The starting design was a 74-residue minibinder directed against a bacterial GDP-mannose pyrophosphatase. All structures and outcomes here are computational predictions, and none was measured experimentally.

Target sequence: MATINHKRTLHHGRVFEFTVENVHLDNDVTIDLEIIRHPGASAVVPITEEGAVILIKQYRHAVANYIWEIPAGTFDGKEDPLACARRELIEETGFAARRWQRLGAVTPVPGYSDERIHLFMARDLTPAKQRLDHDEILQVHTIAFDQVMEMIFDGQIEDAKTIAGILLAMKRRDS

Starting binder sequence: RRKKMTKEEAIKLATEVAEQYIEIMSEEDYEGYNEERLDEEIARNMQLVFEEYADEETIEELSDLAIEIVRSAQ

Co-folded model of the target and the binder:
Amino acid sequence: MATINHKRTLHHGRVFEFTVENVHLDNDVTIDLEIIRHPGASAVVPITEEGAVILIKQYRHAVANYIWEIPAGTFDGKEDPLACARRELIEETGFAARRWQRLGAVTPVPGYSDERIHLFMARDLTPAKQRLDHDEILQVHTIAFDQVMEMIFDGQIEDAKTIAGILLAMKRRDS
Amino acid sequence: RRKKMTKEEAIKLATEVAEQYIEIMSEEDYEGYNEERLDEEIARNMQLVFEEYADEETIEELSDLAIEIVRSAQ
Repeated sequence: MATINHKRTLHHGRVFEFTVENVHLDNDVTIDLEIIRHPGASAVVPITEEGAVILIKQYRHAVANYIWEIPAGTFDGKEDPLACARRELIEETGFAARRWQRLGAVTPVPGYSDERIHLFMARDLTPAKQRLDHDEILQVHTIAFDQVMEMIFDGQIEDAKTIAGILLAMKRRDS
Repeated sequence: RRKKMTKEEAIKLATEVAEQYIEIMSEEDYEGYNEERLDEEIARNMQLVFEEYADEETIEELSDLAIEIVRSAQ
């Protein structure tokens, strides 16, 4: 297990911190690593009574495009993952859900970030009030599950947490 | 003001919210959360779920119910 000798924060961002960490690795190498320290996030696979998936098509500046995603958001501080999932589903889509299952968690970019995304499936959807942040640009779509699978296999869906969440949900949607 | 949900229906839904917290938080691989904030987060969730269906007093009662159920299981 590596030892952190010292750490320098280069930028305190709105979401994450950008650090340089001098580490001593188990192979006896000492090196500076550039690290994004992230508070964590939750993501939701919302399933309608008909078996369709609610996806968002969200503008992401980092890739300069709209991409297909399951609803997701970063923790408010040390927020509980389920509480975050429930909140973000409502805020991004305008749907609450009555039935929740944990699907697991993913580490999307371990090469340079400690971000963890906790994944949930949500069913028995009910209307609620959508509340987008001022900097969120997204559209809500309801798409048949089989069509979502086709979109994954033909490359229309490229977001890693979305692919992982949908595939995990496929194994559990019948329980 | 239109009634959208009976008191019995609202209590049932609030109980379901609490039971799901209990069930999911008991899973072996459920990771870190801030117990000090959990009551506040449950109350926020209840507000978001019920704000279109109930008045503030009712939402507060449902939140207190959900919080108590979760605490009793801890």

The binder met the target with two helices and the loop between them. In the first helix, E16 formed a salt bridge with target R98, while V17, Y21 and I24 covered a patch made of target L82, A83, R86 and W100. In the loop, Y30 hydrogen-bonded to target D80, and D29 and E31 paired with target R102 and R116. The second helix ran along the target helix bearing R86, R87 and I90. At its far end, E51 paired with target R131, and Y53, just beyond, reached the backbone of target P127.

The first variant combined Y33->L in the binder's loop with N45->S in its second helix, and was expected to be a much weaker binder than the starting design. Y33 had only grazed target D80 and P81, while N45 had rested against target R86. With both side chains shortened, the model could not place the binder reliably. Serine may have been too short to reach R86, or the tyrosine may have supported the loop, but the effects could not be separated.

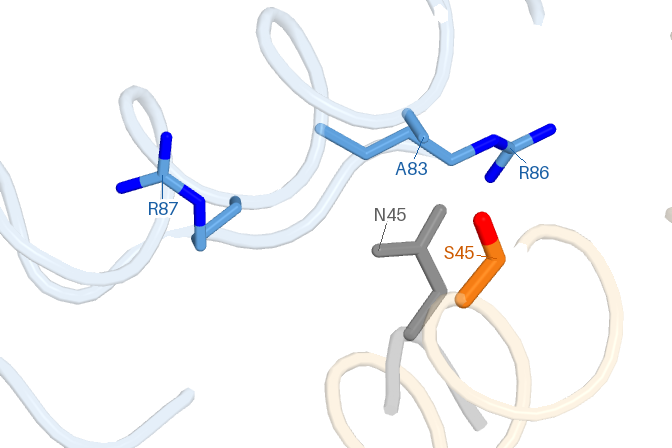
N45->S near target A83, R86 and R87, with the old side chain in gray, the new one in orange and target residues in blue. Each close-up shows one of several predicted models, with close polar atoms joined by dashes; the discussion ignores those that don't recur across predictions.

The mutation E16->L, in the first helix, was predicted to be deleterious. Leucine still lay against target R98, but could not make the glutamate's salt bridge. Binder K12 also ceased to sit near R98, yet relief from that like-charge pairing was not enough to compensate. An exposed arginine has both a hydrocarbon stem and a charged tip, and position 16 seemed better used to satisfy the tip.

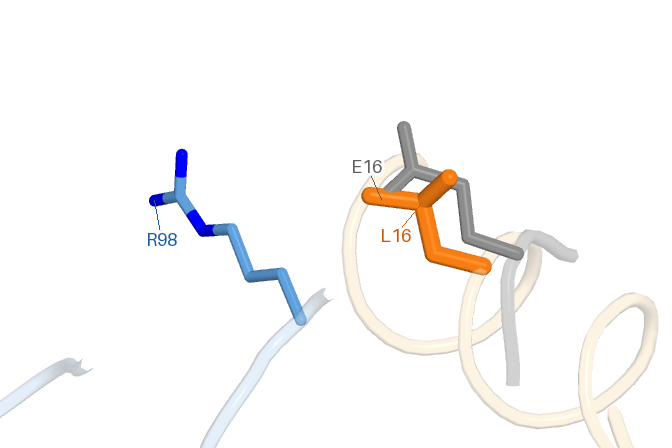
E16->L beside target R98.

With Y53->D, just past the second helix, predicted binding was far weaker. The tyrosine had hydrogen-bonded to the backbone of target P127, and the variant had no well-defined binding mode. Aspartate is much shorter and normally has no hydrogen to donate, so it probably could not replace that bond.

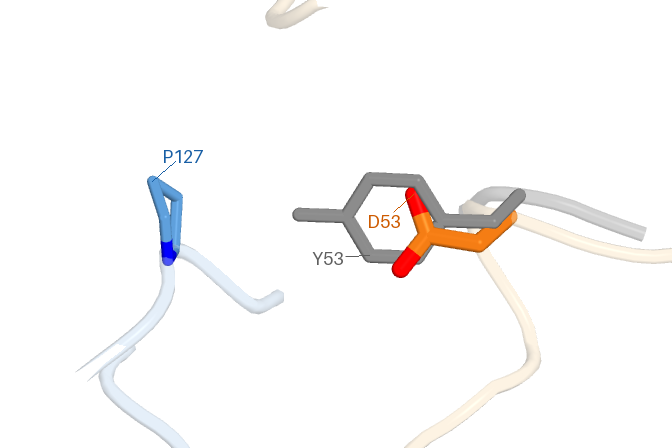
Y53->D beside target P127.

Changing loop residue E31->N was computed to be unfavorable. The glutamate had formed a salt bridge with target R116 and leaned on target H118, whereas asparagine kept no lasting contact. Binder I24 and E27 picked up contacts with target F120 and R102, respectively, without making up the loss. Asparagine is both shorter and uncharged, and either difference could have mattered.

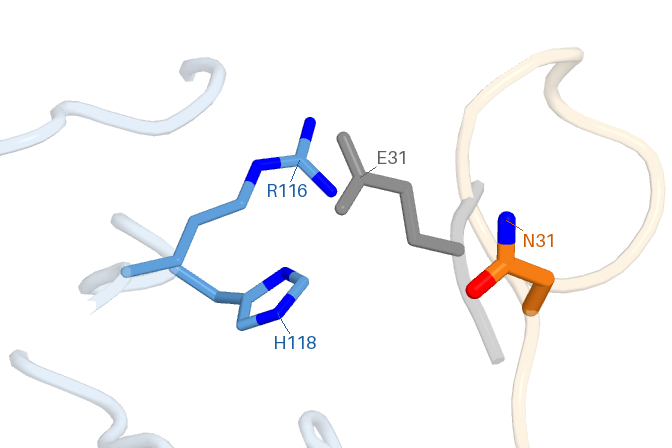
E31->N with target R116 and H118.

When R37->Y was introduced near the end of the loop, the modelled interface deteriorated. A hydrogen bond from the arginine to the backbone of target D76 gave way to simple contact between tyrosine and target K78. Binder Y30 also stopped packing against target D80, and E31 against target H118. The rigid ring may have disturbed the seating of the whole loop.

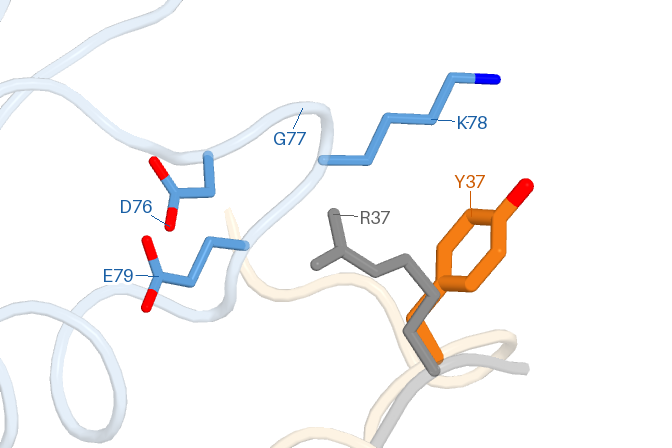
R37->Y alongside target D76, G77, K78 and E79.

The variant carrying E51->A, at the end of the second helix, was expected to be a far weaker binder. Glutamate had made a salt bridge with target R131, and with alanine the binder's position became uncertain. Alanine suits helices well, so the missing charge pair was a likelier cause than damage to the fold.

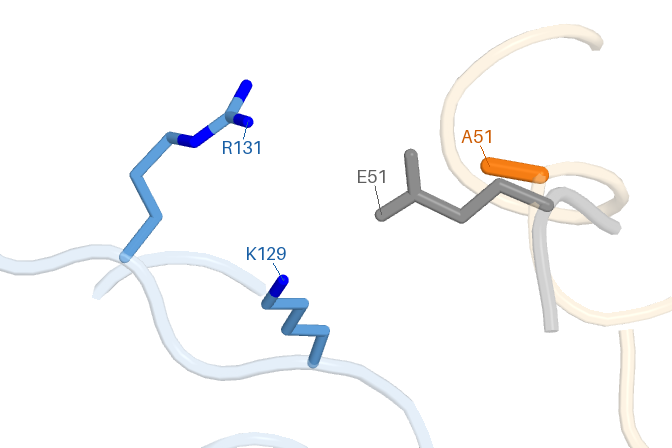
E51->A near target K129 and R131.

The loop mutation N34->V was predicted to be beneficial. Asparagine had touched only target K78, but valine lay against K78, E79 and D80. Elsewhere in the binder, M25 reached target D80, E31 packed against target R116, and E36 gained a salt bridge with target K78. Even a run of charged residues offers nonpolar surface along its side-chain stems, and the compact, branched valine may have used this to settle the two loops together. This became the best design so far, and V34 was carried forward.

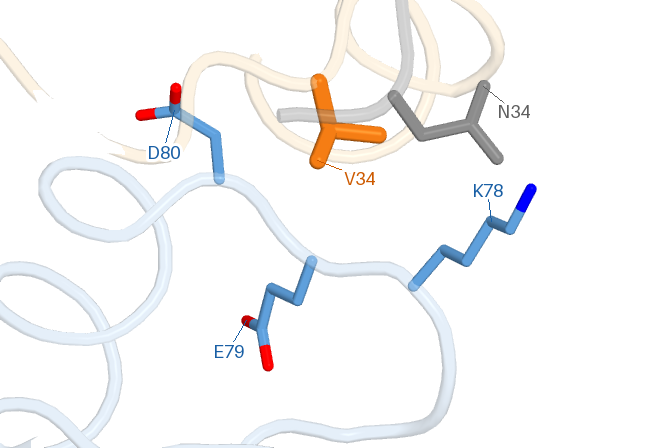
N34->V with target K78, E79 and D80.

On that background, D29->M in the loop together with L48->Y in the second helix was computed to be highly unfavorable. D29 had held target R102 through a salt bridge and a hydrogen bond from its own backbone, and L48 had nestled against target R87 and I90. No dependable arrangement of the complex emerged for the variant. Methionine removed a charge partner, and tyrosine may have crowded the space between helices; either could have been responsible.

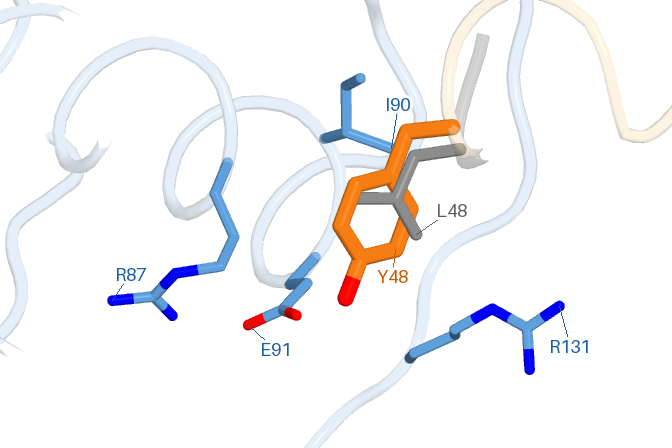
L48->Y, with the variant overlaid on the earlier design's pose, among target R87, I90, E91 and R131.

Predicted binding was much weaker after E36->R, a charge reversal in the loop. The glutamate had paired with target K78 since V34 was introduced, and with arginine the model found no convincing placement. The likely reason was that an attraction had become a repulsion, which can cost more than merely deleting a salt bridge.

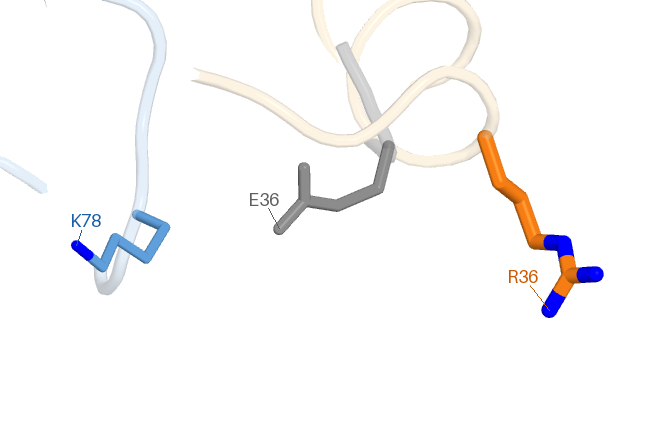
E36->R beside target K78.

Pairing R2->A, near the binder's N terminus, with E31->L in the loop made the modelled interface deteriorate sharply. R2 had touched target P127, and E31 had engaged target R116 and H118, but neither replacement stayed in contact. The binder shifted, so that Y21 left target A83 and R86 and hydrogen-bonded to target D80, while M25 lost its contact with D80. The result agreed with the earlier cost of replacing E31, although the change at position 2 may have contributed.

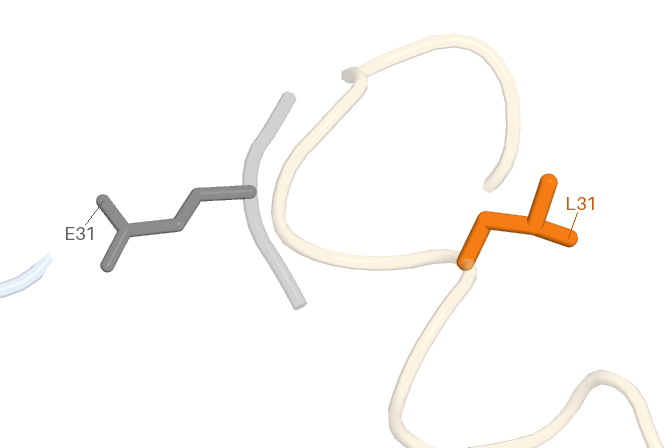
E31->L, with the old binder overlaid on the new pose and no target residue close enough to be drawn.

The mutation L13->D, in the first helix, was predicted to be strongly deleterious. Leucine had lain against target R98, and the aspartate variant could not be docked with any certainty. An acid beside an arginine might look attractive, but E16 already supplied one. Position 13 probably served to cover the arginine's stem, and aspartate, which is also a poor helix former, was ill suited to that role.

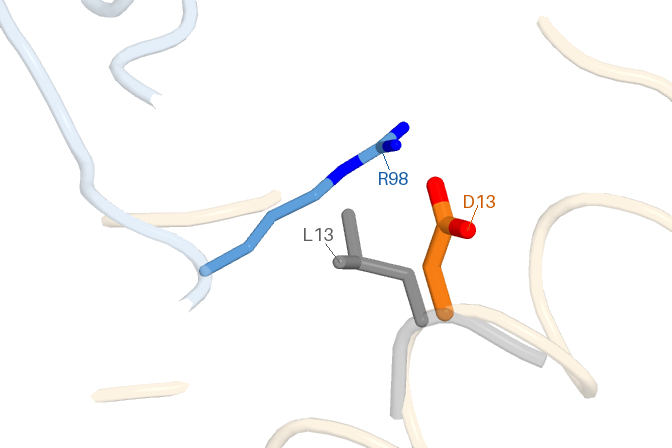
L13->D, with the variant overlaid on the earlier design's pose, beside target R98.

A variant with Y21->F in the first helix and V34->N in the loop was expected to be a weaker binder than the best design so far. Tyrosine had spanned target L82, A83 and R86, while phenylalanine touched only L82. The restored asparagine kept none of valine's contacts with target K78, E79 and D80. The binder moved, and its Q20 and I24 came away from target W100. Since valine alone had been favorable at position 34, its removal was a plausible cause, leaving the effect of phenylalanine unresolved.

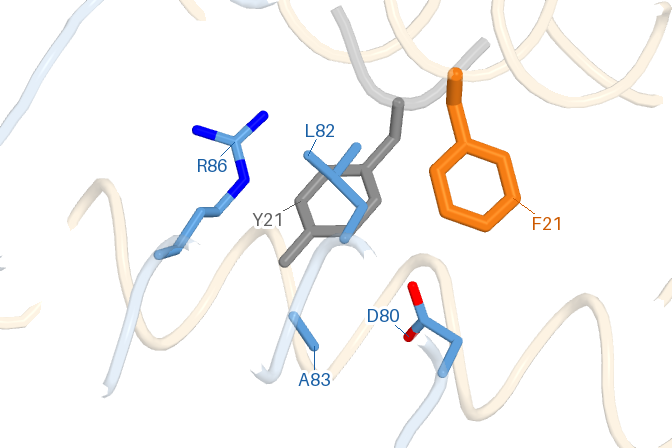
Y21->F with target D80, L82, A83 and R86.

With R37->F in the loop and R44->Y in the second helix, predicted binding became far weaker. R37 by then only brushed target K78, but R44 had formed a salt bridge with target D76 and lain along target R87 despite their like charges. The variant had no trustworthy bound position. Losing the bridge was one possible explanation, though an aromatic ring at position 37 had already been unfavorable alone.

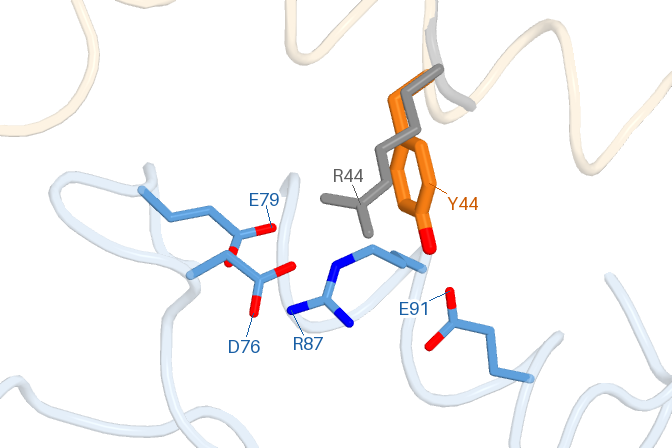
R44->Y, with the variant overlaid on the earlier design's pose, among target D76, E79, R87 and E91.

The single loop mutation E31->S was computed to be very unfavorable. Glutamate had lain against target R116 and H118 and formed a salt bridge with the arginine, and with serine the model no longer settled on a binding mode. Asparagine, leucine and serine all lack the negative charge, which suggested that neither polarity nor bulk alone could replace a long acidic side chain here.

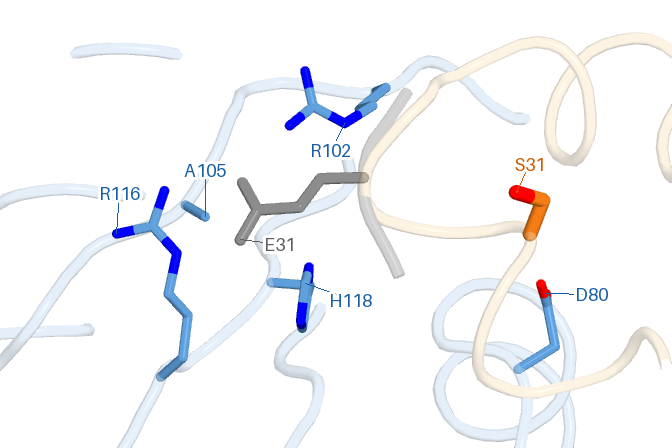
E31->S, with the variant overlaid on the earlier design's pose, near target D80, R102, A105, R116 and H118.

After M25->H, at the end of the first helix, the modelled interface improved. Methionine had merely touched target D80, whereas histidine kept that contact and added a hydrogen bond. Binder L38 also came against D80 as Y30 and V34 stopped packing there, and Q20 gained a hydrogen bond to the backbone of target R98. A carboxylate enclosed by an interface needs donors in place of water, which histidine can supply and methionine cannot. H25 joined V34 in the best design so far.

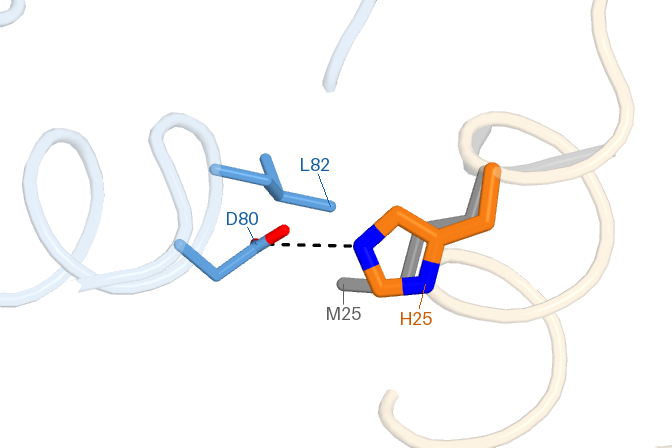
M25->H with target D80 and L82.

The loop mutation E27->Q was predicted to be neutral. Both side chains only skimmed target R102, so the negative charge apparently contributed little. Binder N45 lost its contact with target R86, a distant change that the local contacts did not explain. E27 was retained.

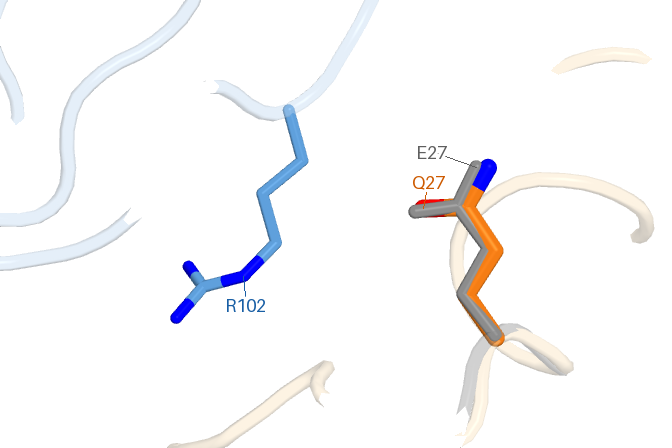
E27->Q beside target R102.

Making V17->I and Y21->F together in the first helix gave stronger predicted binding. Valine had hardly reached target R86, but isoleucine, one carbon larger, rested against it. Phenylalanine this time preserved the tyrosine's contacts with target L82, A83 and R86, although binder Q20 lost its hydrogen bond to the backbone of target W100. The pair probably made a snugger nonpolar surface, but neither mutation was tried alone, so the gain belonged to the combination. Both were carried forward with H25 and V34.

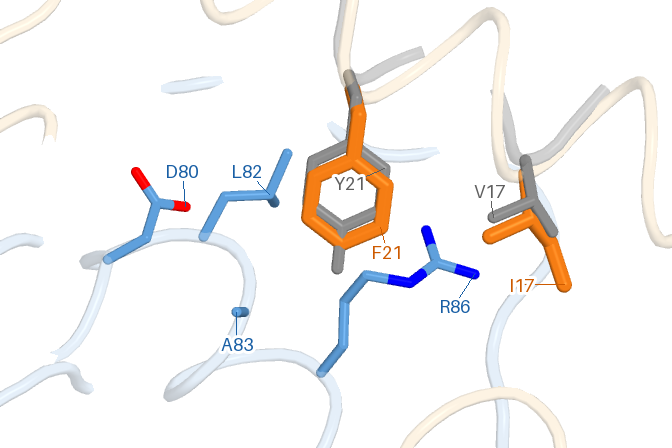
Y21->F and V17->I with target D80, L82, A83 and R86.

The mutation I17->Q, in the first helix, was predicted to be strongly deleterious. Glutamine exchanged isoleucine's packing for hydrogen bonds to target R86 and the backbone of target R98. The binder shifted, losing the salt bridge from E16 to target R98, the hydrogen bond from Q20 to target R86, and the contact of F21 with target L82. The new bonds seemed to come at the expense of the helix's overall fit.

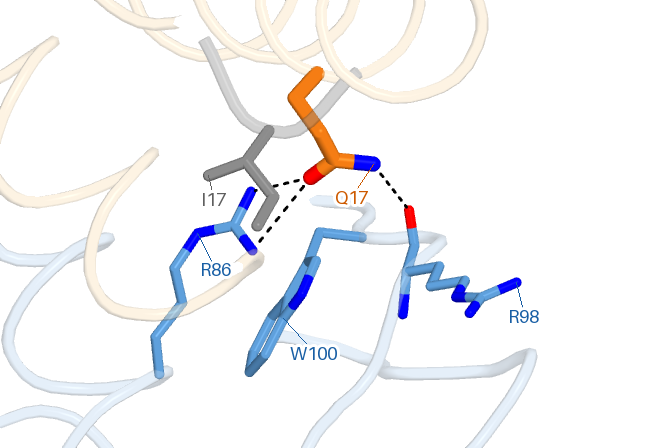
I17->Q with target R86, R98 and W100.

The best design overall therefore carried V17->I, Y21->F, M25->H and N34->V. It was expected to be a much stronger binder than the starting design, and its interface was modelled with confidence.

Final binder sequence: RRKKMTKEEAIKLATEIAEQFIEIHSEEDYEGYVEERLDEEIARNMQLVFEEYADEETIEELSDLAIEIVRSAQ

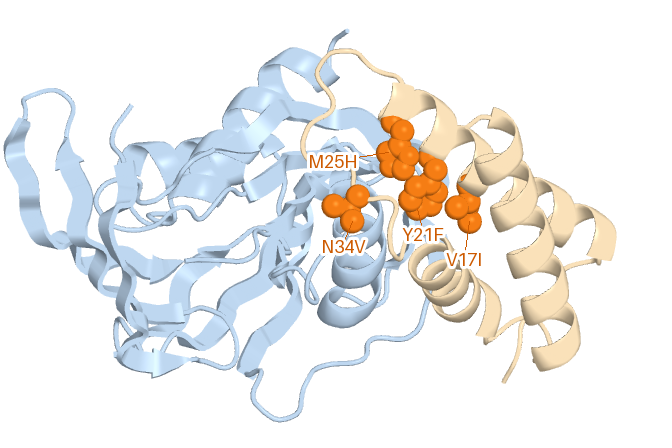
The whole final complex, with the target in pale blue, the binder in pale orange and the side chains that differ from the start as orange spheres.

Taken together, the predictions favored a nonpolar center with well-matched polar contacts around it. Binder I17 and F21, supported as a pair, covered target L82, A83 and R86, and L13 lay along target R98. The target's K78 to D80 loop was best met by a small branched hydrophobe at binder position 34 and a hydrogen-bonding histidine at 25. Glutamates were preferred at binder positions 16, 31, 36 and 51, facing target R98, R116, K78 and R131, and tyrosine at 53, facing the backbone of target P127. Position 27 tolerated loss of its charge. The case for keeping binder D29, Y33, R44, N45 and L48 was less direct, because they were changed only in pairs. The predictions argued against removing or reversing the glutamates' salt bridges, placing an aromatic ring at 37, or putting polar side chains at 13 and 17, even where these appeared to offer a new charge pair or hydrogen bond.